# Designing a minibinder against CheW

The site on the Myxococcota chemotaxis protein CheW posed a mixed chemical problem. It combined hydrophobic side chains, exposed strand backbone and charged groups, many of them positive. A binder had to cover the greasy surface while finding partners for any polar groups it buried.

Target sequence: MRHDNAIGKNMVGFMVGDTHYAVDILRVREIVNPLCVVSVPHCPTYVVGVADHRGQTIPVVDMHRRFGLQPAPDSRRSKWIIADASGVDVGLAVDSVTSVFGVASSDLRAPPTLAITSAARFIAGVASHEGSLVFLVDLDAIATDEDLAAPLVAALPSGGRE

Starting binder, 86 residues: GYRGSMNFYLDPTWRVVGAYERDPDDPDLLRYRFFFYSLEDDNISMRRLDIEADVDADPEDVAREAVREFADRYGLDFDVDFEFEQ

Backbone model:
Amino acid sequence: MRHDNAIGKNMVGFMVGDTHYAVDILRVREIVNPLCVVSVPHCPTYVVGVADHRGQTIPVVDMHRRFGLQPAPDSRRSKWIIADASGVDVGLAVDSVTSVFGVASSDLRAPPTLAITSAARFIAGVASHEGSLVFLVDLDAIATDEDLAAPLVAALPSGGRE
Amino acid sequence: GYRGSMNFYLDPTWRVVGAYERDPDDPDLLRYRFFFYSLEDDNISMRRLDIEADVDADPEDVAREAVREFADRYGLDFDVDFEFEQ
């Protein structure tokens, strides 16, 4: 146990395309292999569908689509990060989950001030890890779309069963 | 108020990050979150276990309780004698 009350953040690092991202581990509930997804009509295009996670229906966000990137190749390395975003559990479908690492508060930098039209609005900060930049994701921004919340409320647990 | 963290290894493939803070609803309790993860082929799976404990409990004892509960819940068999990472 450390006696220092200054606590850095523990981060979960993951890949989307060629870029390394991270989220605060305290927002993570689980990291699992992709589960069965039920398509829901009228979902935003970046939502793959909904899945049952521990008795709750959660939306699953395709992070390539959310960031406006080319579709991911099909991969057996794909993972879902189940995270709390503004009081709502969401799944983040990512290419792989690569690391758990600490970041000192002094090593966190402000997000890039570049164009507003891309994934930049989802970036809360930047850090270095093992000589590479890692972009810290704003989970609340990922999940604040009313369409994401609306499908969650309206979604059925399973499709095609009568 | 009170906050802390810890890291440790469990029998060769599992790693644990623990974080704790005062329970906002009960000042006599600390709320612990333990993140149990394994890394296979440079890819991570992770599960979380939450424990409340008295503010005067030793965080290492709480961590050992978490390991036992995680092992029981998932049918795993860990050696409960382990060393905390510096």

All structures and changes in binding described here were computed, and none was confirmed by measurement. Each trial made substitutions in the parent sequence, the best binder up to that point, and was compared with it. The starting binder met CheW mainly through its third and fourth strands.

## 1. Positions 41 and 45

Here is the call for Asp41 to Asn with Ser45 to Asp: predicted binding was flat. On the fourth strand, Asp45 replaced serine's hydrogen bond to target Lys79 with a salt bridge, while loop residue 41 lost a faint contact with target Arg77. Exchanging one polar partner for another may have gained little, since charges are costly to remove from water. The parent sequence was kept.

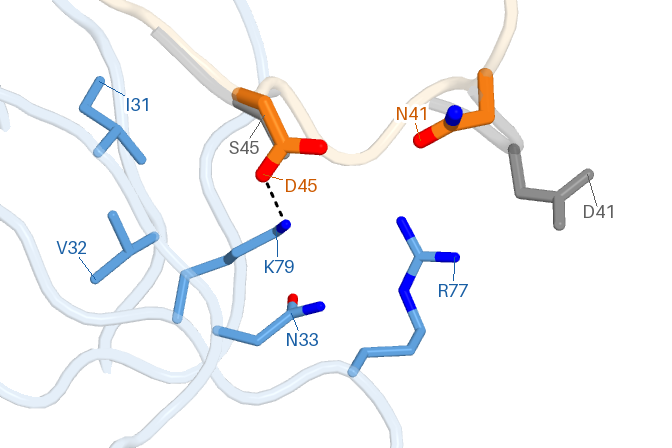
Ser45 to Asp and Asp41 to Asn near target Arg77 and Lys79, with old side chains gray, new ones orange and target residues blue. The close-ups each come from a single predicted structure, whose polar contacts are dashed; some don't hold up in repeat predictions, and the text doesn't count them.

## 2. Positions 47 and 74

With Arg47 to Val and Tyr74 to Arg, recognition of the target was expected to continue essentially unaltered. Val47 still lay against target Glu30 but gave up the salt bridge. It also removed a positive charge near target Arg54, so lost attraction and relieved repulsion may have cancelled. Helix residue 74 lost only a glancing contact with that arginine. Neither substitution was retained.

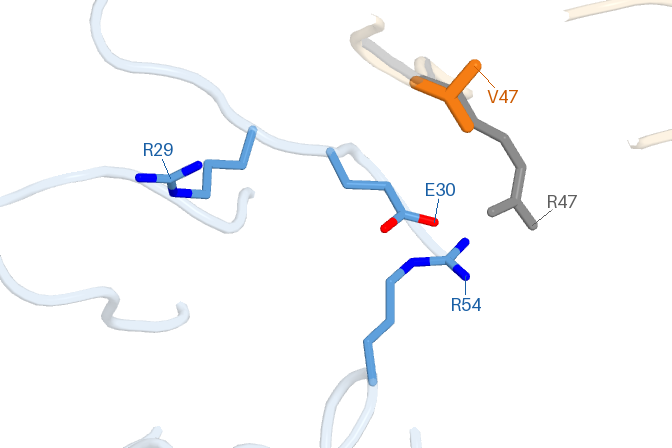
Arg47 to Val beside target Arg29, Glu30 and Arg54.

## 3. Positions 19, 35 and 45

The variant combining Ala19 to Met, Phe35 to Tyr and Ser45 to Asp was predicted to bind about as well as the parent sequence, which stayed. From the second strand, Met19 reached target Ile25 and Leu26. On the third, Tyr35 hydrogen-bonded to the backbone of target Ile25 and Val28 but left Leu26, and Asp45 again paired with target Lys79. Binder Val17 lost its contacts, so the gains may have been offset.

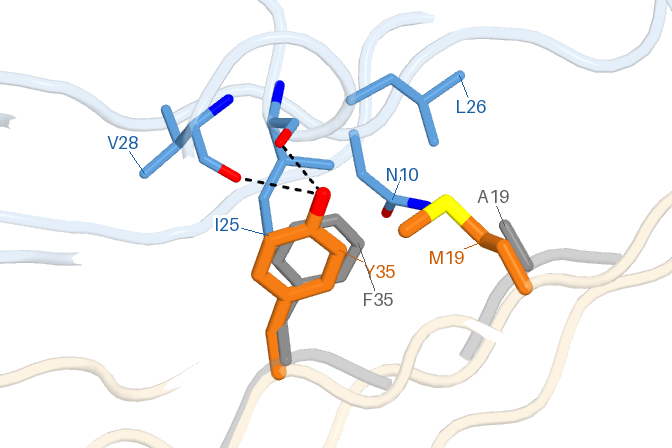
Phe35 to Tyr and Ala19 to Met near target Asn10, Ile25, Leu26 and Val28.

## 4. Positions 44 and 48

For Ile44 to Val with Arg48 to Tyr, the call was a steep fall in predicted binding, and both were discarded. No reliable placement of the binder emerged. In the parent sequence, Ile44 had paired backbone to backbone with target Val97 and rested against Ser99, while Arg48 had lain along target Arg29. Either change to the fourth strand could have been responsible.

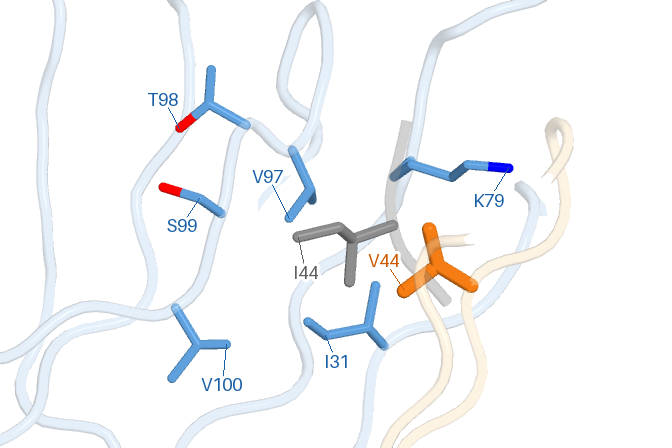
Ile44 to Val among target Ile31, Val97, Thr98 and Ser99.

## 5. Positions 43 and 44

When Asn43 to Leu and Ile44 to Met were made, modelled recognition deteriorated, and the pair was dropped. Asn43 had hydrogen-bonded to the backbone of target Arg77 and Val97, which leucine's hydrocarbon side chain could not do. Met44 kept its side-chain contacts, but its backbone bonded to target Lys79 instead of Val97, and binder Ser45 lost its bond to that lysine. Disruption of this polar network was a plausible cause.

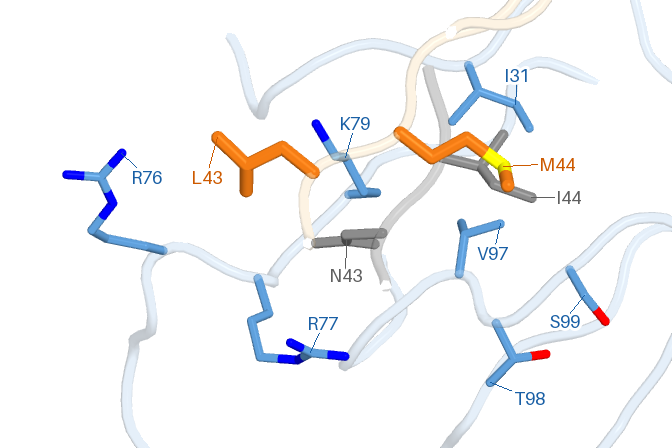
Ile44 to Met and Asn43 to Leu near target Arg77, Lys79, Val97 and Ser99.

## 6. Positions 47 and 48

The Arg47 to Glu and Arg48 to Lys variant was predicted to bind far worse and was set aside. Neither new residue held on to the target, the binder moved, and its Asn43 lost its hydrogen bonds. Glu47 may have been repelled by target Glu30, arginine's former partner. Lys48 preserved the positive charge but lacked arginine's broad, flat guanidinium group, so it too could have contributed.

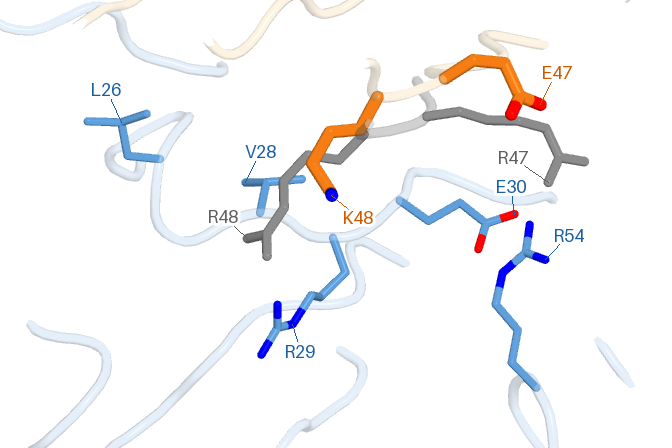
Arg47 to Glu and Arg48 to Lys near target Arg29, Glu30 and Arg54.

## 7. Positions 2 and 48

The call for Tyr2 to His with Arg48 to Ala was that predicted binding dropped sharply, so neither was kept. Loop residue 2 lost only a slight contact with target Met1. Ala48 removed a like charge beside target Arg29 and paired with its backbone, but the binder settled differently, pulling its Phe35 from target Leu26 and its Asn43 from target Arg77. Arg48 seemed to help position the binder despite the nearby positive charge.

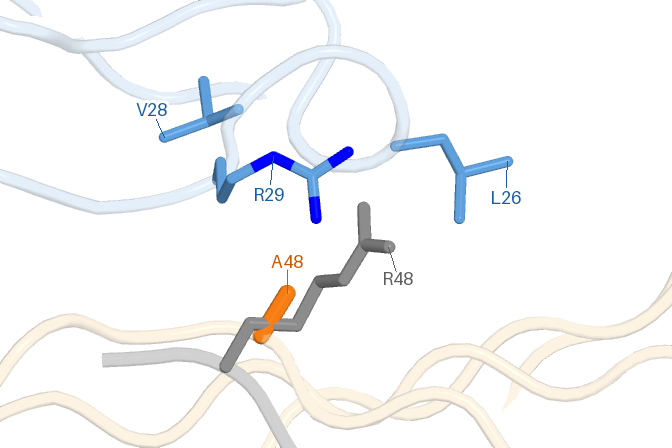
Arg48 to Ala beside target Leu26, Val28 and Arg29.

## 8. Positions 33 and 35

With Arg33 to Glu and Phe35 to Met, recognition was expected to deteriorate greatly, and the parent sequence stood. Both third-strand residues had covered target Leu26. Glu33 only grazed it, and Met35 lay against target Ile25 and Val28 instead. The binder shifted, and its Asn43 lost much of its hold. A carboxylate and a flexible thioether probably covered this hydrophobic patch less well than the original pair.

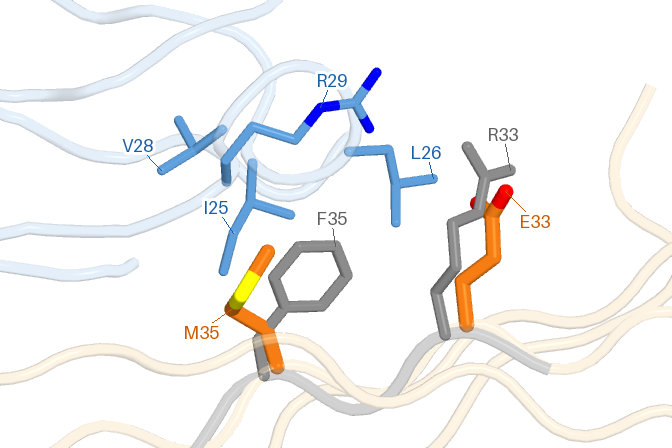
Phe35 to Met and Arg33 to Glu near target Ile25, Leu26, Val28 and Arg29.

## 9. Positions 1, 33 and 42

The variant carrying Gly1 to Ser, Arg33 to His and Asp42 to Gly was predicted to bind better and became the parent sequence. Ser1 made no lasting contact, and His33 maintained the contact with target Leu26. Where Asp42 had only brushed the target, Gly42 formed a backbone hydrogen bond to target Arg77, perhaps through added loop flexibility. Binder Arg48 also gained a bond to the backbone of target Leu26. No substitution could be credited alone.

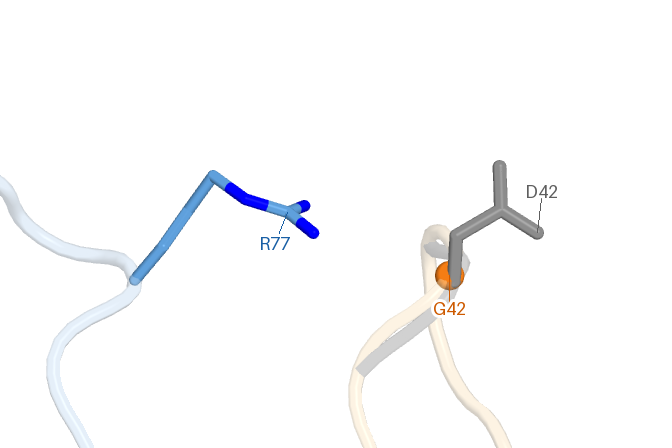
Asp42 to Gly beside target Arg77.

## 10. Positions 43 and 85

The call for Asn43 to Glu with Glu85 to Asp was weaker predicted binding, and both were rejected. Despite the positive charges of target Arg77 and Lys79, Glu43 made only fleeting contacts and lost the hydrogen bonds to the target backbone. Like leucine, charged glutamate has no side-chain hydrogen-bond donor, which could explain the loss. Near the binder's end, residue 85 gave up marginal contacts with target Met1 and Arg2.

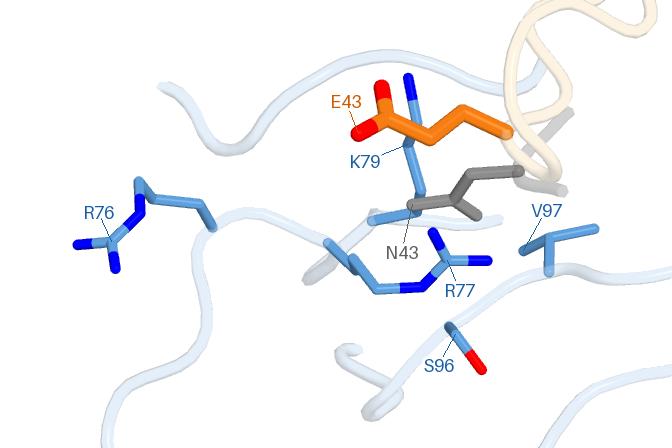
Asn43 to Glu among target Arg77, Lys79, Ser96 and Val97.

## 11. Positions 35, 45 and 85

Given Phe35 to Tyr, Ser45 to Asp and Glu85 to Val, modelled recognition deteriorated severely, and none was adopted. Tyr35 kept its hydrophobic contacts and bonded to the backbone of target Ile25, Asp45 paired with target Lys79, and Val85 stayed clear of the target. However, binder Arg48 lost its bonds to the backbone of target Leu26 and Val28. That loss may explain why Tyr35 and Asp45, tolerated in trial 3, fared differently here.

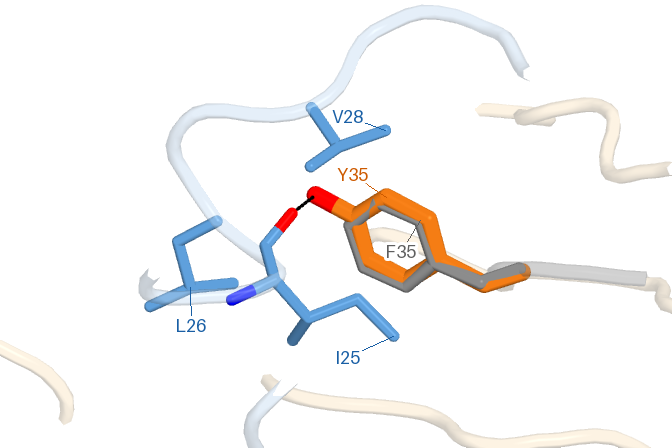
Phe35 to Tyr against target Ile25, Leu26 and Val28.

## 12. Positions 33, 48 and 74

The His33 to Glu, Arg48 to Gln and Tyr74 to Glu variant was predicted to bind much worse and was abandoned. It had no dependable docked arrangement, so its contacts could not be read. The substitutions removed the histidine covering target Leu26, the arginine bonding to the neighbouring target backbone, and a tyrosine skimming target Arg54. Glutamine may have been too short to replace arginine, though its effect was not isolated.

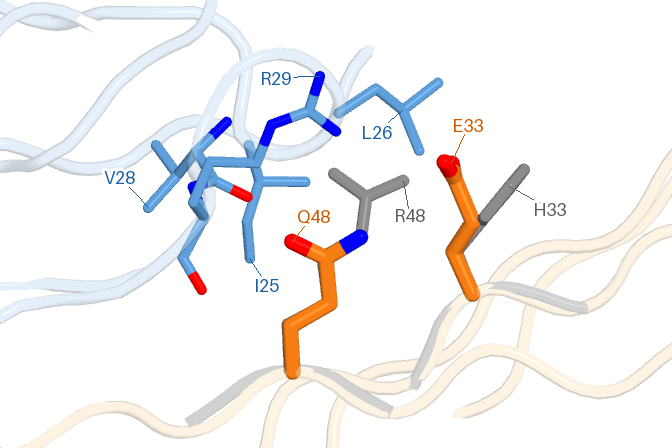
Arg48 to Gln and His33 to Glu, laid onto the earlier design's pose, near target Ile25, Leu26, Val28 and Arg29.

## 13. Positions 42 and 43

For Gly42 to Asp with Asn43 to Ser, the call was little change in predicted binding, leaving the parent sequence in place. Asp42 traded glycine's backbone bond to target Arg77 for a salt bridge. Ser43 preserved the hydrogen bonds to the backbone of target Arg77 and Val97. Set beside the leucine and glutamate results, this suggested that position 43 needed a small hydrogen-bond donor.

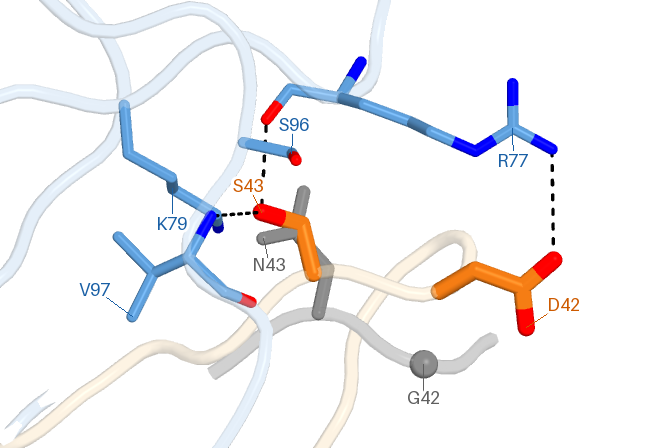
Asn43 to Ser and Gly42 to Asp near target Arg77, Lys79, Ser96 and Val97.

## 14. Positions 12 and 19

With Pro12 to Glu and Ala19 to Ile, recognition was predicted to improve, and both entered the parent sequence. Loop residue 12 had no persistent target contact before or after. Ala19 had scarcely reached target Leu26, whereas Ile19 sat against both it and target Asn10, while binder Val17 lost its contacts. Branched, strand-favoring isoleucine plausibly filled the space better, although methionine had brought no net gain in trial 3 and Glu12 could have acted indirectly.

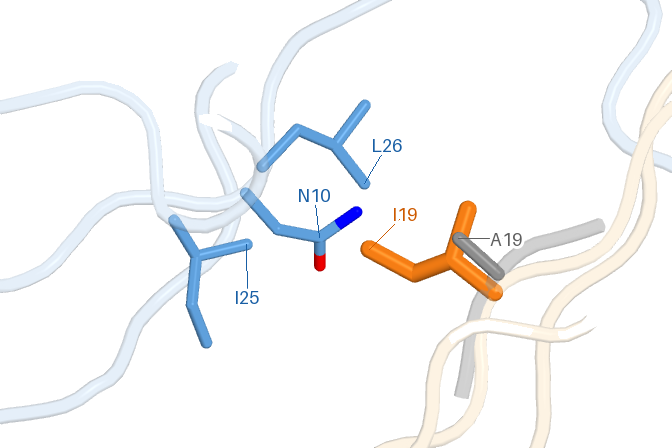
Ala19 to Ile beside target Asn10, Ile25 and Leu26.

## 15. Positions 9, 51 and 76

The variant with Tyr9 to Ala, Ile51 to Val and Leu76 to Val was expected to bind about the same and was not carried forward. All three positions, on the first strand, the fourth strand and a loop, lay outside the interface. Binder Pro59 lost contact with target Met1, apparently at little cost.

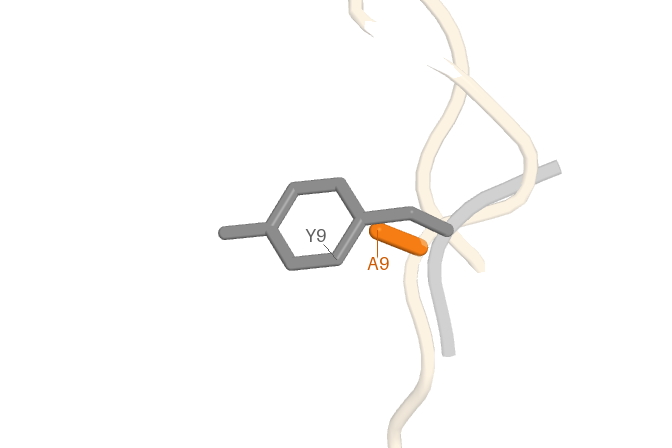
Tyr9 to Ala, with no target residue close enough to be drawn.

## 16. Positions 5 and 45

The call for Ser5 to Thr with Ser45 to Thr was flat predicted binding, and both serines stayed. Thr45 retained the hydroxyl and its hydrogen bond to target Lys79. On the first strand, Thr5 lost serine's backbone pairing with target Arg2 and merely brushed target Asn10, suggesting that this pairing contributed little.

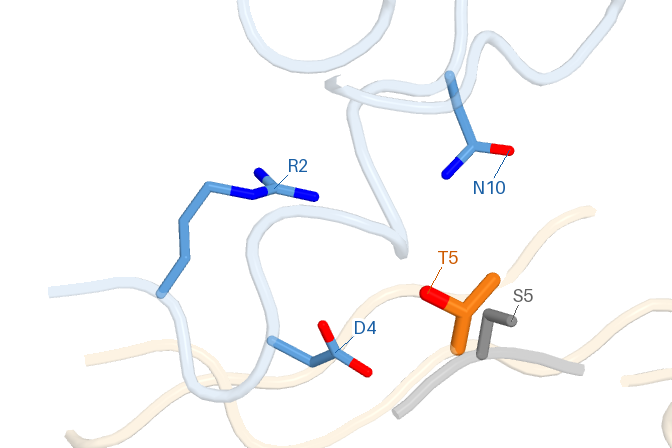
Ser5 to Thr near target Arg2, Asp4 and Asn10.

## 17. Positions 5, 45 and 69

When Ser5 to Thr and Ser45 to Thr were joined by Glu69 to Arg, modelled recognition remained much the same, and the parent sequence was retained. The threonines behaved as before, and binder Pro59 slipped off target Met1. Helix residue 69 did not engage the target in either form, consistent with its charge reversal making no evident difference.

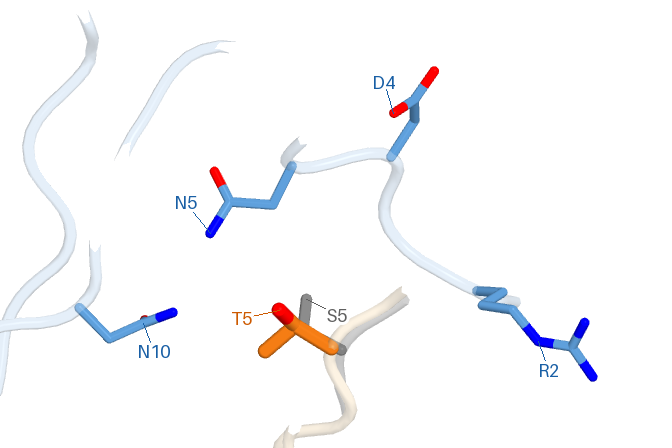
Ser5 to Thr near target Arg2, Asp4, Asn5 and Asn10.

## 18. Positions 35 and 45

The Phe35 to Ile and Ser45 to Asp variant was predicted to bind far worse and was discarded. Ile35 still touched target Ile25 but no longer reached Leu26, while Asp45 formed its usual salt bridge with target Lys79. Losing the broad aromatic ring was a plausible cause. Asp45 could not be cleared, however, since it had been tolerated only in the starting background.

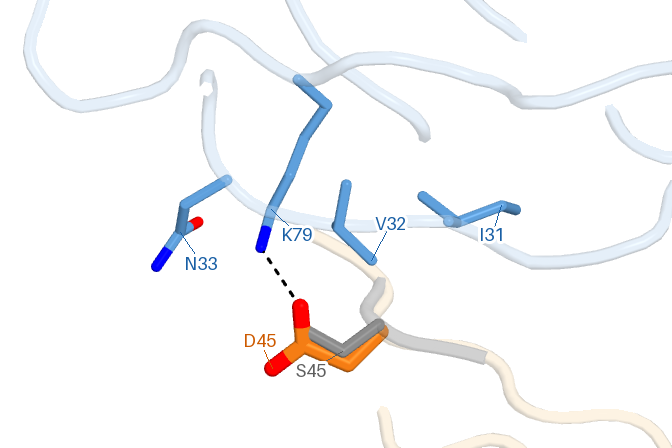
Ser45 to Asp near target Ile31, Val32, Asn33 and Lys79.

## The final design and what CheW favored

The best design came from trial 14 and carried Gly1 to Ser, Pro12 to Glu, Ala19 to Ile, Arg33 to His and Asp42 to Gly. It was predicted to bind far better than the starting binder, with a confidently modelled interface.

Final sequence: SYRGSMNFYLDETWRVVGIYERDPDDPDLLRYHFFFYSLEDGNISMRRLDIEADVDADPEDVAREAVREFADRYGLDFDVDFEFEQ

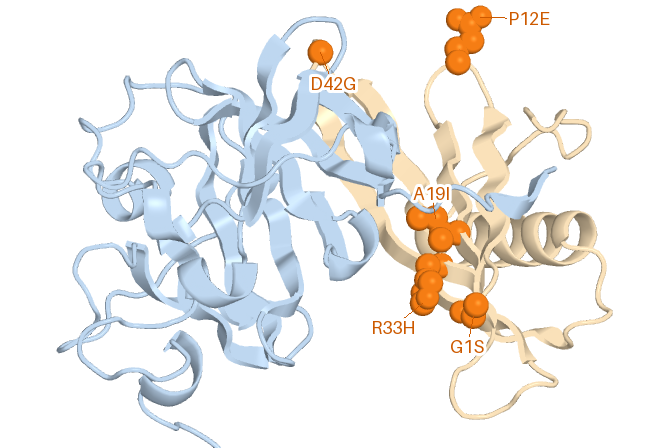
The whole final complex, with the target pale blue, the binder pale orange and side chains that differ from the start as orange spheres.

The predictions favored a fourth strand that paired with the target backbone, through binder Ile44 at target Val97 and binder Met46 at target Ile31, with both side chains covering nonpolar surface. Position 43 suited a small donor, asparagine or serine, and position 45 a hydroxyl for target Lys79. Arginine was preferred at 48, where it bonded to the backbone of target Leu26 and Val28. Every replacement fared badly, though always alongside other substitutions. Around target Ile25 and Leu26, the favored binder residues were Phe35, Ile19 and His33.

The predictions argued against leucine or glutamate at binder position 43, glutamate at 33 or 47, and nonaromatic residues at 35. Added salt bridges brought no clear benefit. Overall, the models favored a binder that satisfied CheW's exposed backbone and closely covered its hydrophobic patch.